Researcher: The target is a GrpB family protein from Bacillaceae.

Target sequence: MLGLKRNDVRLVPYDPQWSQMADERIKELSALTDMLEHRIAHIGSTAIADMPAKPIIDLAVGVEQLDADHNDLFRQLKQCGFLRLRVQKQEEIVFAAFTDDSYETKTHILHLMTYNGELWNNLLFFRDYMNTHSAEHSAYAALKRRAASAHPTSIPAYTEEKTAFVHRIYQLRT

Starting minibinder sequence: MKKLKKKLKKLYKKYEFDEFFDEFRELLKEGKASDSSFSSFAYSVYPELDDEIIAALLEIFKKKQ

A model of the two together, with the target as the first chain:
């Protein structure tokens, strides 16, 4: 079951249903926004087979120019249940979907970015690399477990613990 | 106190607090939120802000009711 409260760094075993859940969400978004399905990608740890993960699906949505006017798209995303998060990111605009109107539990994070831009390519590369390289897959899983154990109530601290590993893998994309 | 007010003024435009309040009021109007969900909504929208700032946003929201 999808859902994570804020300040709850909870890893669950890989759920093979995550791919189907992401695919259904991608089809819904594609139909509503008229975006091609290949411009919406399942990313993050739930897109990596056999990877323990927070039970939240990450989606990347690729647009031609991130700094263009996206008011219509934002409205369509809101209709799909995606509310904009006010985070300070240079290469993405972030949205979340929730279980209900309490807004306590996030189910999806949607990352709007430039299609085929650096972030898009890095995120898809990381997913694909972890799915095809067992030694690095095992290292990342162990790192995630240690980071979650060390920071059970801080998503930011948990994320920071993984940053060096993630950026090292990005550098392999030449 | 006074340091909090200064900090809040610096964050106001950077984090679009007016647009945030408008967004929550629209959700209330649409029946897609209640006053009791304000704090959870604020924490979810602003994961980078600390408890002190979120508490200040709640007080501002209460004042405008």
């Amino acid at each position: 079951m999808l859902g994570l409260k804020r300040n709850d760094v909870r890893l669950v075993p890989y759920d093979p249903q995550w791919s189907q859940m992401a695919d259904e969400r991608i089809k819904e978004l594609s139909a509503l926004t008229d975006m091609l399905e290949h411009r919406i990608a399942h990313i993050g740890s739930t897109a990596i087979a056999d990877m323990p993960a927070k039970p939240i699906i990450d989606l990347a949505v690729g647009v031609e120019q991130l700094d263009a006017d996206h008011n219509d798209l934002f409205r369509q995303l809101k209709q799909c249940g995606f509310l904009r998060l006010r985070v300070q990111k240079q290469e993405e605009i972030v949205f979340a979907a929730f279980t209900d109107d309490s807004y306590e539990t996030k189910t999806h994070i949607l990352h709007l970015m430039t299609y085929n831009g650096e972030l898009w390519n890095n995120l898809l590369f990381f997913r694909d690399y972890m799915n095809t390289h067992s030694a690095e897959h095992s290292a990342y899983a162990a790192l995630k477990r240690r980071a979650a154990s060390a920071h059970p109530t801080s998503i930011p601290a948990y994320t920071e613990e993984k940053t060096a590993f993630v950026h090292r893998i990005y550098q392999l994309r030449t | 106190m006074k340091k909090l007010k200064k900090k809040l003024k610096k964050l106001y435009k950077k984090y679009e607090f007016d647009e945030f309040f408008d967004e929550f009021r629209e959700l209330l109007k649409e029946g897609k939120a209640s006053d009791s969900s304000f704090s959870s909504f604020a924490y979810s929208v602003y994961p980078e802000l600390d408890d002190e700032i979120i508490a200040a946003l709640l007080e501002i929201f209460k004042k405008k009711q």

Modeller: All structures and binding effects here come from computation, not measurement.

Researcher: What does E16D do? The binder's loop residue Glu16 forms salt bridges with target Arg84 and Arg86.

Modeller: Predicted affinity rises, and this variant becomes the parent sequence. Asp16 makes no lasting contact, but binder Glu19 takes over the arginines and binder Tyr15 settles against Arg86. The shorter side chain may make way for better-placed neighbours.

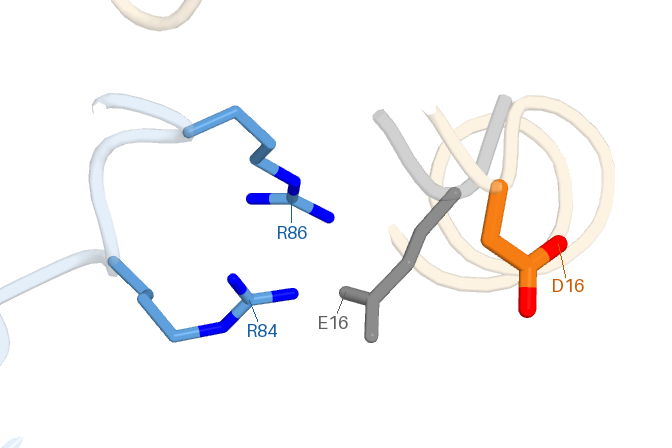
E16D near target Arg84 and Arg86, with the old side chain gray, the new one orange and target residues blue. The close-ups each come from a single predicted structure, whose polar contacts are dashed; the discussion ignores those that don't recur across predictions.

Researcher: In binder helix 3, Ser44 touches target Phe98, hydrogen-bonds to the backbone of Tyr103, and bonds through its own backbone to Lys106. What about S44F?

Modeller: Computed binding goes down. The ring lies against target Leu83, Arg84, Leu85, Ala96 and Phe98, but the hydrogen bonds disappear. Extra nonpolar contact apparently cannot replace them.

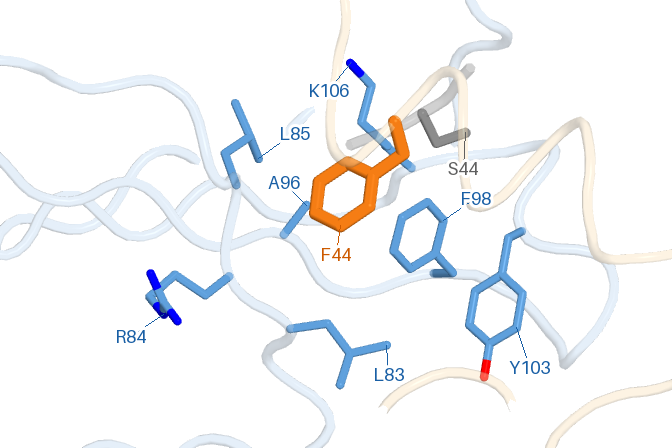
S44F with target Leu83, Leu85, Phe98, Tyr103 and Lys106.

Researcher: Glu26, in binder helix 2, only grazes target Lys78. How does E26K fare?

Modeller: Predicted affinity falls sharply. Lys26 finds no stable partner, binder Glu19 loses target Arg84, and binder Leu27 loses target Tyr103. A positive charge near Lys78 probably causes repulsion.

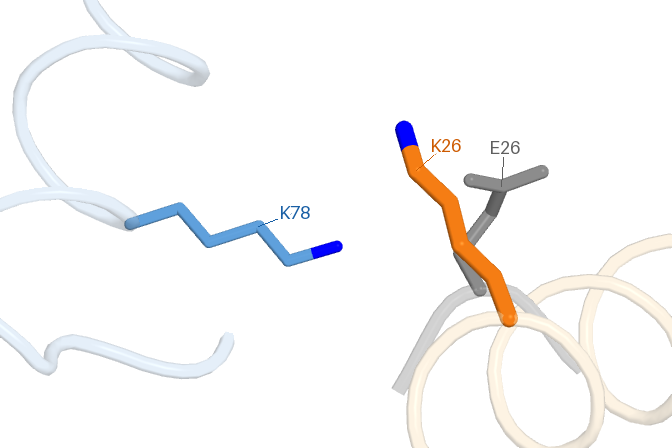
E26K beside target Lys78.

Researcher: And F20E? Phe20, in the same helix, has only slight contact with target Arg86.

Modeller: Predicted binding is greatly reduced. Glu20 gains a salt bridge to Arg86, but binder Glu19 loses target Arg84, and binder Lys14 and Tyr15 no longer rest on target Gln88. The phenylalanine may support the fold that positions these residues.

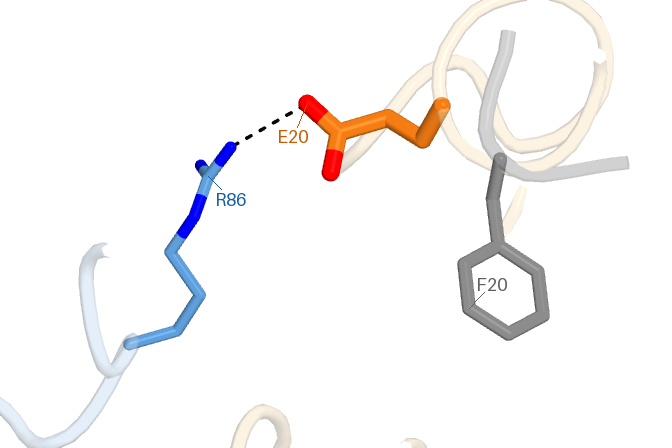
F20E near target Arg86, with the old binder laid onto the new pose.

Researcher: S44E puts an acid where the binder's serine meets target Phe98, Tyr103 and Lys106. What happens?

Modeller: Predicted affinity falls. Glu44 touches Phe98 and forms a salt bridge with Lys106, but gives up the serine's hydrogen bonds. A carboxylate cannot donate a hydrogen bond, which may matter beside the target's backbone.

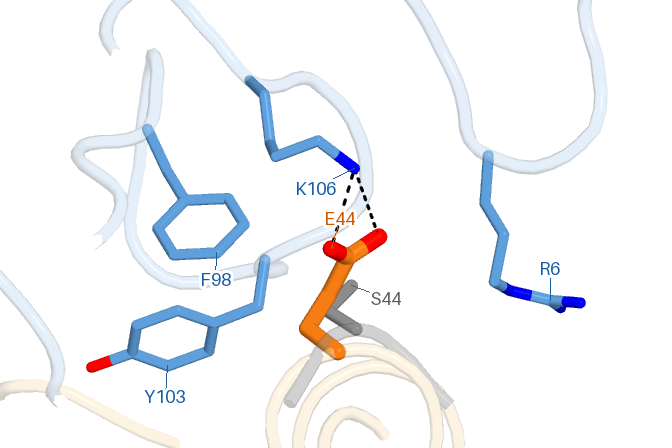
E44 replacing serine in S44E, with target Arg6, Phe98, Tyr103 and Lys106.

Researcher: Binder loop residue Lys32 hydrogen-bonds through its backbone to target Tyr103. What comes of K32Y?

Modeller: Computed binding goes down a long way. That bond survives, but binder Glu19 loses target Arg86 and binder Ser44 loses its bond to target Lys106. The bulky ring might shift how the binder sits, though the local contact doesn't explain the drop.

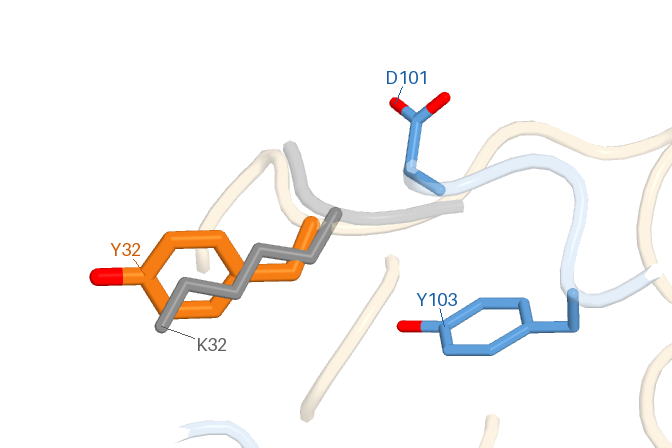
K32Y with target Asp101 and Tyr103.

Researcher: Phe41, in binder helix 3, rests against target Leu83 and Tyr103. What does adding a hydroxyl with F41Y do?

Modeller: It greatly reduces predicted binding. Tyr41 keeps the same partners, while binder Glu30 loses its salt bridge to target Lys78. The hydroxyl may be too bulky or too polar for this hydrophobic patch.

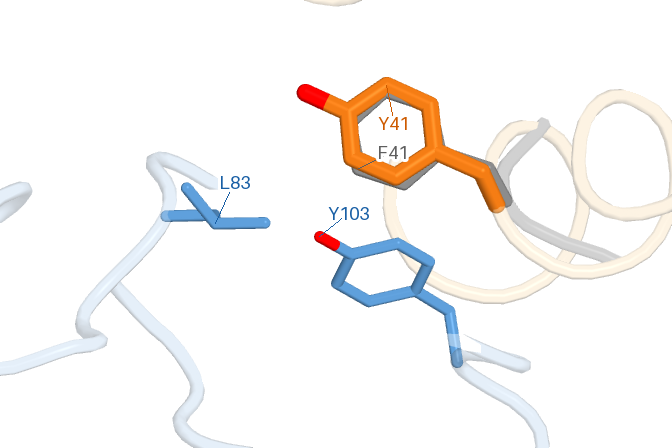
F41Y against target Leu83 and Tyr103.

Researcher: How about S44N, an amide in place of the binder serine that contacts target Phe98, Tyr103 and Lys106?

Modeller: Computed binding goes down. Asn44 keeps the serine's contacts and adds packing against Lys106, while binder Tyr15 leaves target Gln88. These contacts offer no clear explanation.

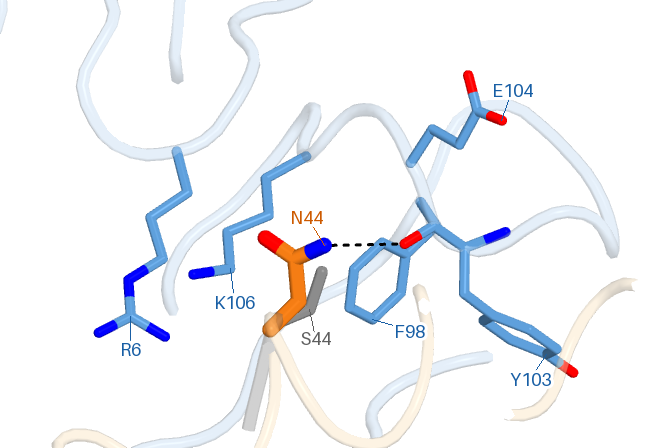
S44N among target Arg6, Phe98, Tyr103, Glu104 and Lys106.

Researcher: Glu30, in binder helix 2, forms a salt bridge with target Lys78. What is the effect of E30L?

Modeller: Predicted binding is reduced. Leu30 has no persistent target contact. Binder Glu23 and Glu26 pair with Lys78 instead, but binder Ser44 loses its bond to target Lys106. The original pairing may hold the binder in a better position.

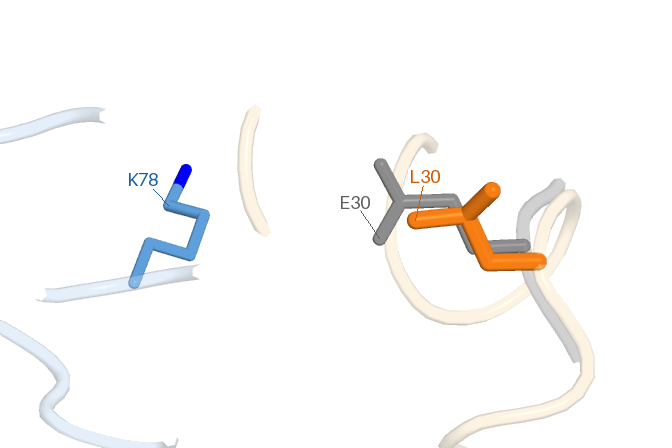
E30L near target Lys78.

Researcher: Gly31 sits in a binder loop, just brushing target Asp101. What about G31A?

Modeller: Predicted affinity falls steeply. The variant cannot be placed reliably on the target, so there are no contacts to interpret. Glycine permits backbone angles that alanine disfavors, and this turn may need them.

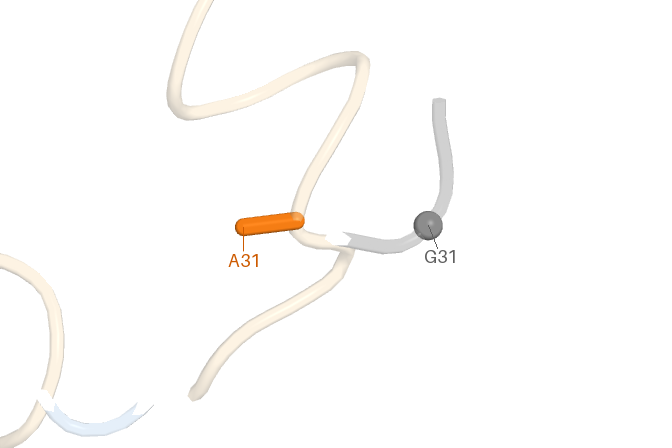
G31A, with the variant laid onto the earlier design's pose and no target residue close enough to draw.

Researcher: E23M swaps out a binder helix 2 glutamate that pairs with target Arg86. How does it do?

Modeller: There is a large fall in predicted affinity. Met23 only skims Arg86, and binder Glu19 loses target Arg84. Methionine has comparable length but no charge, so the salt bridge seems to be what matters.

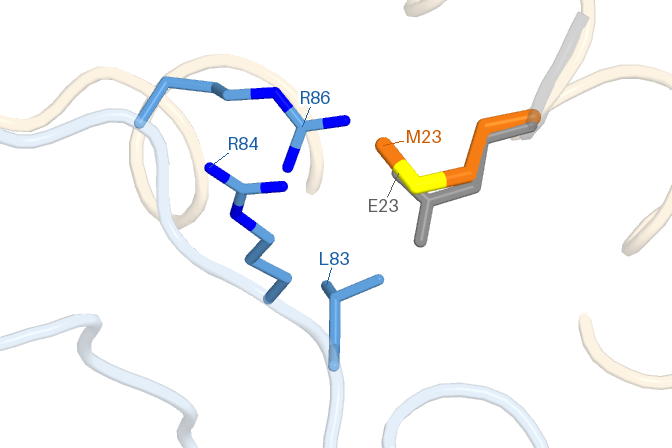
E23M with target Leu83, Arg84 and Arg86.

Researcher: Leu27, also in binder helix 2, leans on target Tyr103. What does its isomer do in L27I?

Modeller: Computed binding goes down sharply. Ile27 keeps Tyr103 and adds target Leu83, while target Lys78 switches from binder Glu30 to Glu26. Isoleucine branches closer to the backbone, which may disturb the helix or its packing.

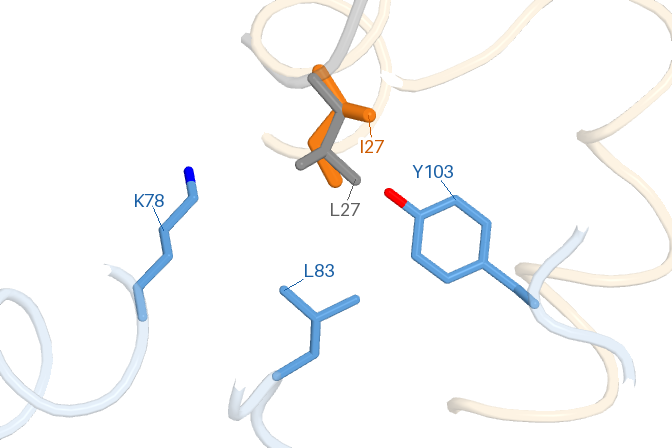
L27I with target Lys78, Leu83 and Tyr103.

Researcher: And E19Y? In the parent sequence, Glu19 of helix 2 makes salt bridges with target Arg84 and Arg86.

Modeller: Predicted binding is much reduced. Tyr19 lies against Arg86, but the bridges are gone, as are those from binder Glu23 to Arg86 and binder Glu30 to target Lys78. A ring appears to be a poor substitute for negative charge here.

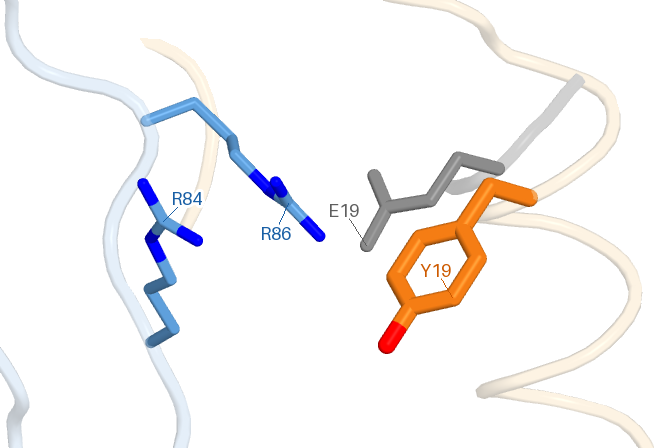
E19Y beside target Arg84 and Arg86.

Researcher: Ser40, in binder helix 3, lightly touches target Ser102, Tyr103 and Glu104. What follows from S40H?

Modeller: Predicted affinity falls. His40 makes fuller contact with Tyr103 and Glu104, but binder Ser44 loses its bond to target Lys106 and binder Glu30 loses target Lys78. The larger side chain may nudge the binder away from those partners.

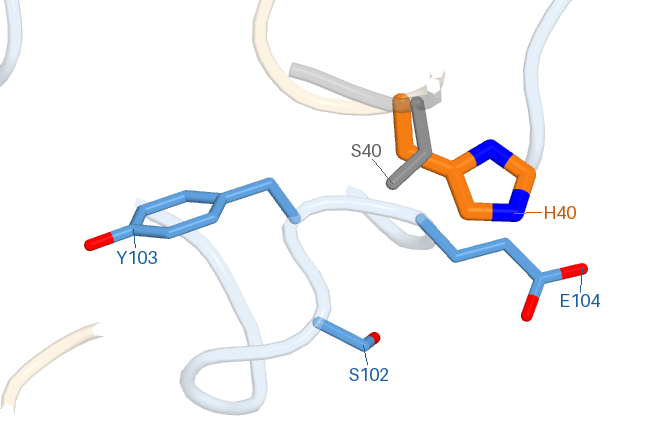
S40H with target Ser102, Tyr103 and Glu104.

Researcher: Further along that helix, Tyr43 sits against target Arg6. What does Y43L do?

Modeller: Predicted binding is essentially unchanged, and the parent sequence keeps tyrosine. Leu43 also touches Arg6, suggesting that this contact needs neither the ring nor the hydroxyl.

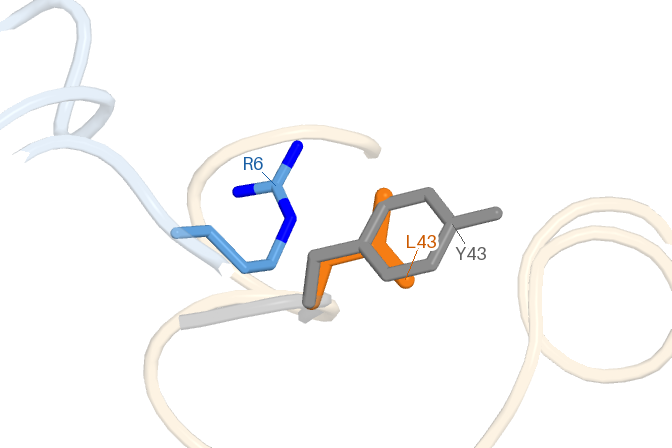
Y43L next to target Arg6.

Researcher: Binder loop residue Tyr15 contacts target Arg86 and Gln88. How does Y15K turn out?

Modeller: Computed binding goes far down. Lys15 hardly reaches Arg86, binder Lys14 no longer lies against Gln88, and binder Glu19 loses target Arg84. The likely costs are the loss of a broad packing surface and a positive charge near the arginines.

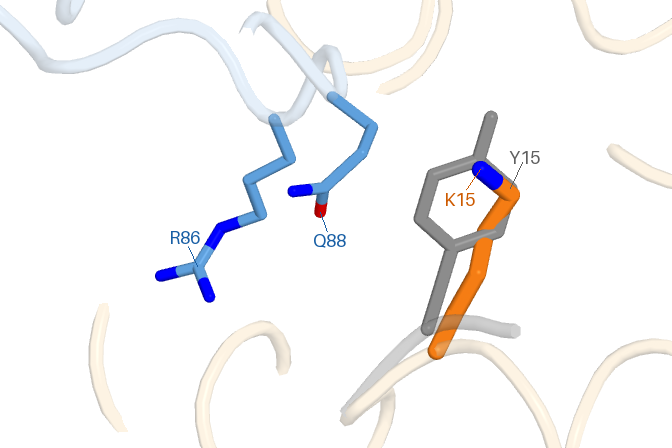
Y15K with target Arg86 and Gln88.

Researcher: What about F41L, where the binder's phenylalanine meets target Leu83 and Tyr103?

Modeller: Predicted binding is improved, so the swap joins E16D in the parent sequence. Leu41 keeps Tyr103 but not Leu83. Binder Ser37 now touches Tyr103, and binder Glu26 pairs with target Lys78. Together with the tyrosine variant, this suggests that a smaller nonpolar side chain lets the helix seat better.

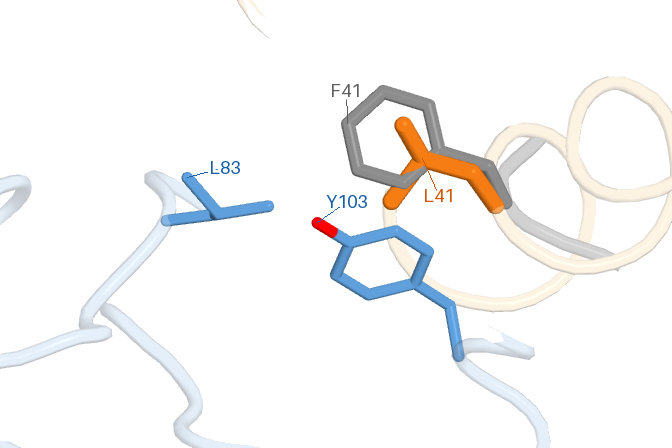
F41L with target Leu83 and Tyr103.

Researcher: On this parent sequence, Glu19 still bridges to target Arg84 and Arg86. What does E19Y do here?

Modeller: Predicted affinity falls, though less steeply than before. Tyr19 merely grazes Arg86, and binder Glu23 again loses its bridge to that arginine. Both backgrounds point to a need for the acid.

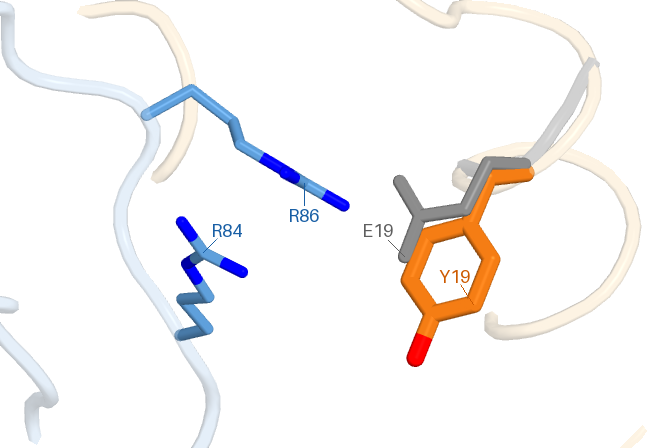
E19Y near target Arg84 and Arg86.

Researcher: And S44Q? Binder Ser44 still touches target Phe98 and hydrogen-bonds with Tyr103 and Lys106.

Modeller: Computed binding goes up, and the swap is kept. Gln44 lies against Phe98 and Lys106, and hydrogen-bonds to Lys106 and the backbone of target Tyr103 and Glu104. Binder Leu41 gains contact with target Leu83 and Phe98. Glutamine plausibly combines the hydrogen-bond donor that phenylalanine and glutamate lack with more reach than asparagine. Those variants carry Phe41, however, so the comparison is imperfect.

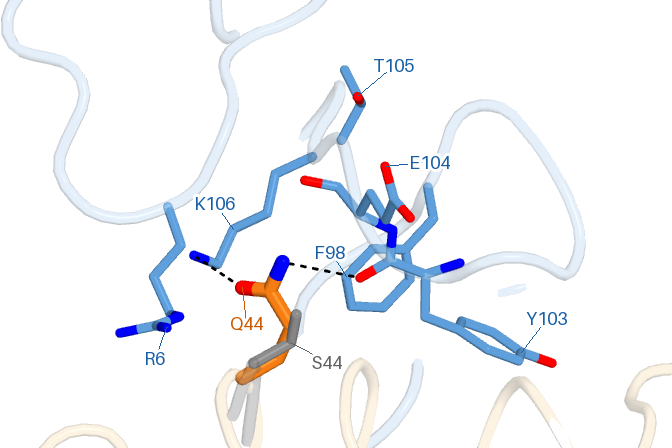
S44Q among target Phe98, Tyr103, Glu104, Thr105 and Lys106.

Researcher: Which design is best overall?

Modeller: It is E16D+F41L+S44Q, with a confidently modelled interface and predicted binding far above that of the start.

Final sequence: MKKLKKKLKKLYKKYDFDEFFDEFRELLKEGKASDSSFSSLAYQVYPELDDEIIAALLEIFKKKQ

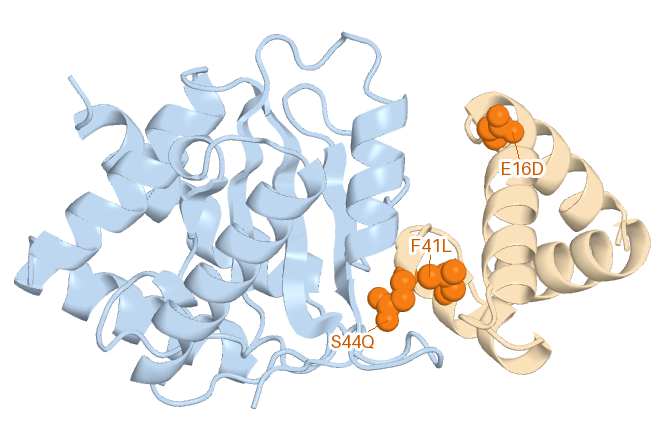
The final complex, with the target pale blue, the binder pale orange and side chains that differ from the start as orange spheres.

Researcher: What does this target want from a binder?

Modeller: The predictions favor acids facing its basic residues: binder Glu19 and Glu23 at target Arg84 and Arg86, with binder Tyr15 alongside and the shorter aspartate at position 16. Near target Lys78, they prefer glutamate at binder positions 26 and 30, although neither holds a salt bridge in the final model.

Around target Leu83, Phe98 and Tyr103, they favor leucine over an aromatic ring at binder position 41. At 44, they favor a long, neutral amide that reaches the target's backbone and Lys106. Binder Leu27, Gly31, Lys32 and Phe20 are best retained, possibly for the binder's shape, while position 43 accepts tyrosine or leucine.

They disfavor lysine at binder positions 15 and 26, added bulk at 31 and 40, and swaps that gain packing at the expense of established hydrogen bonds or salt bridges.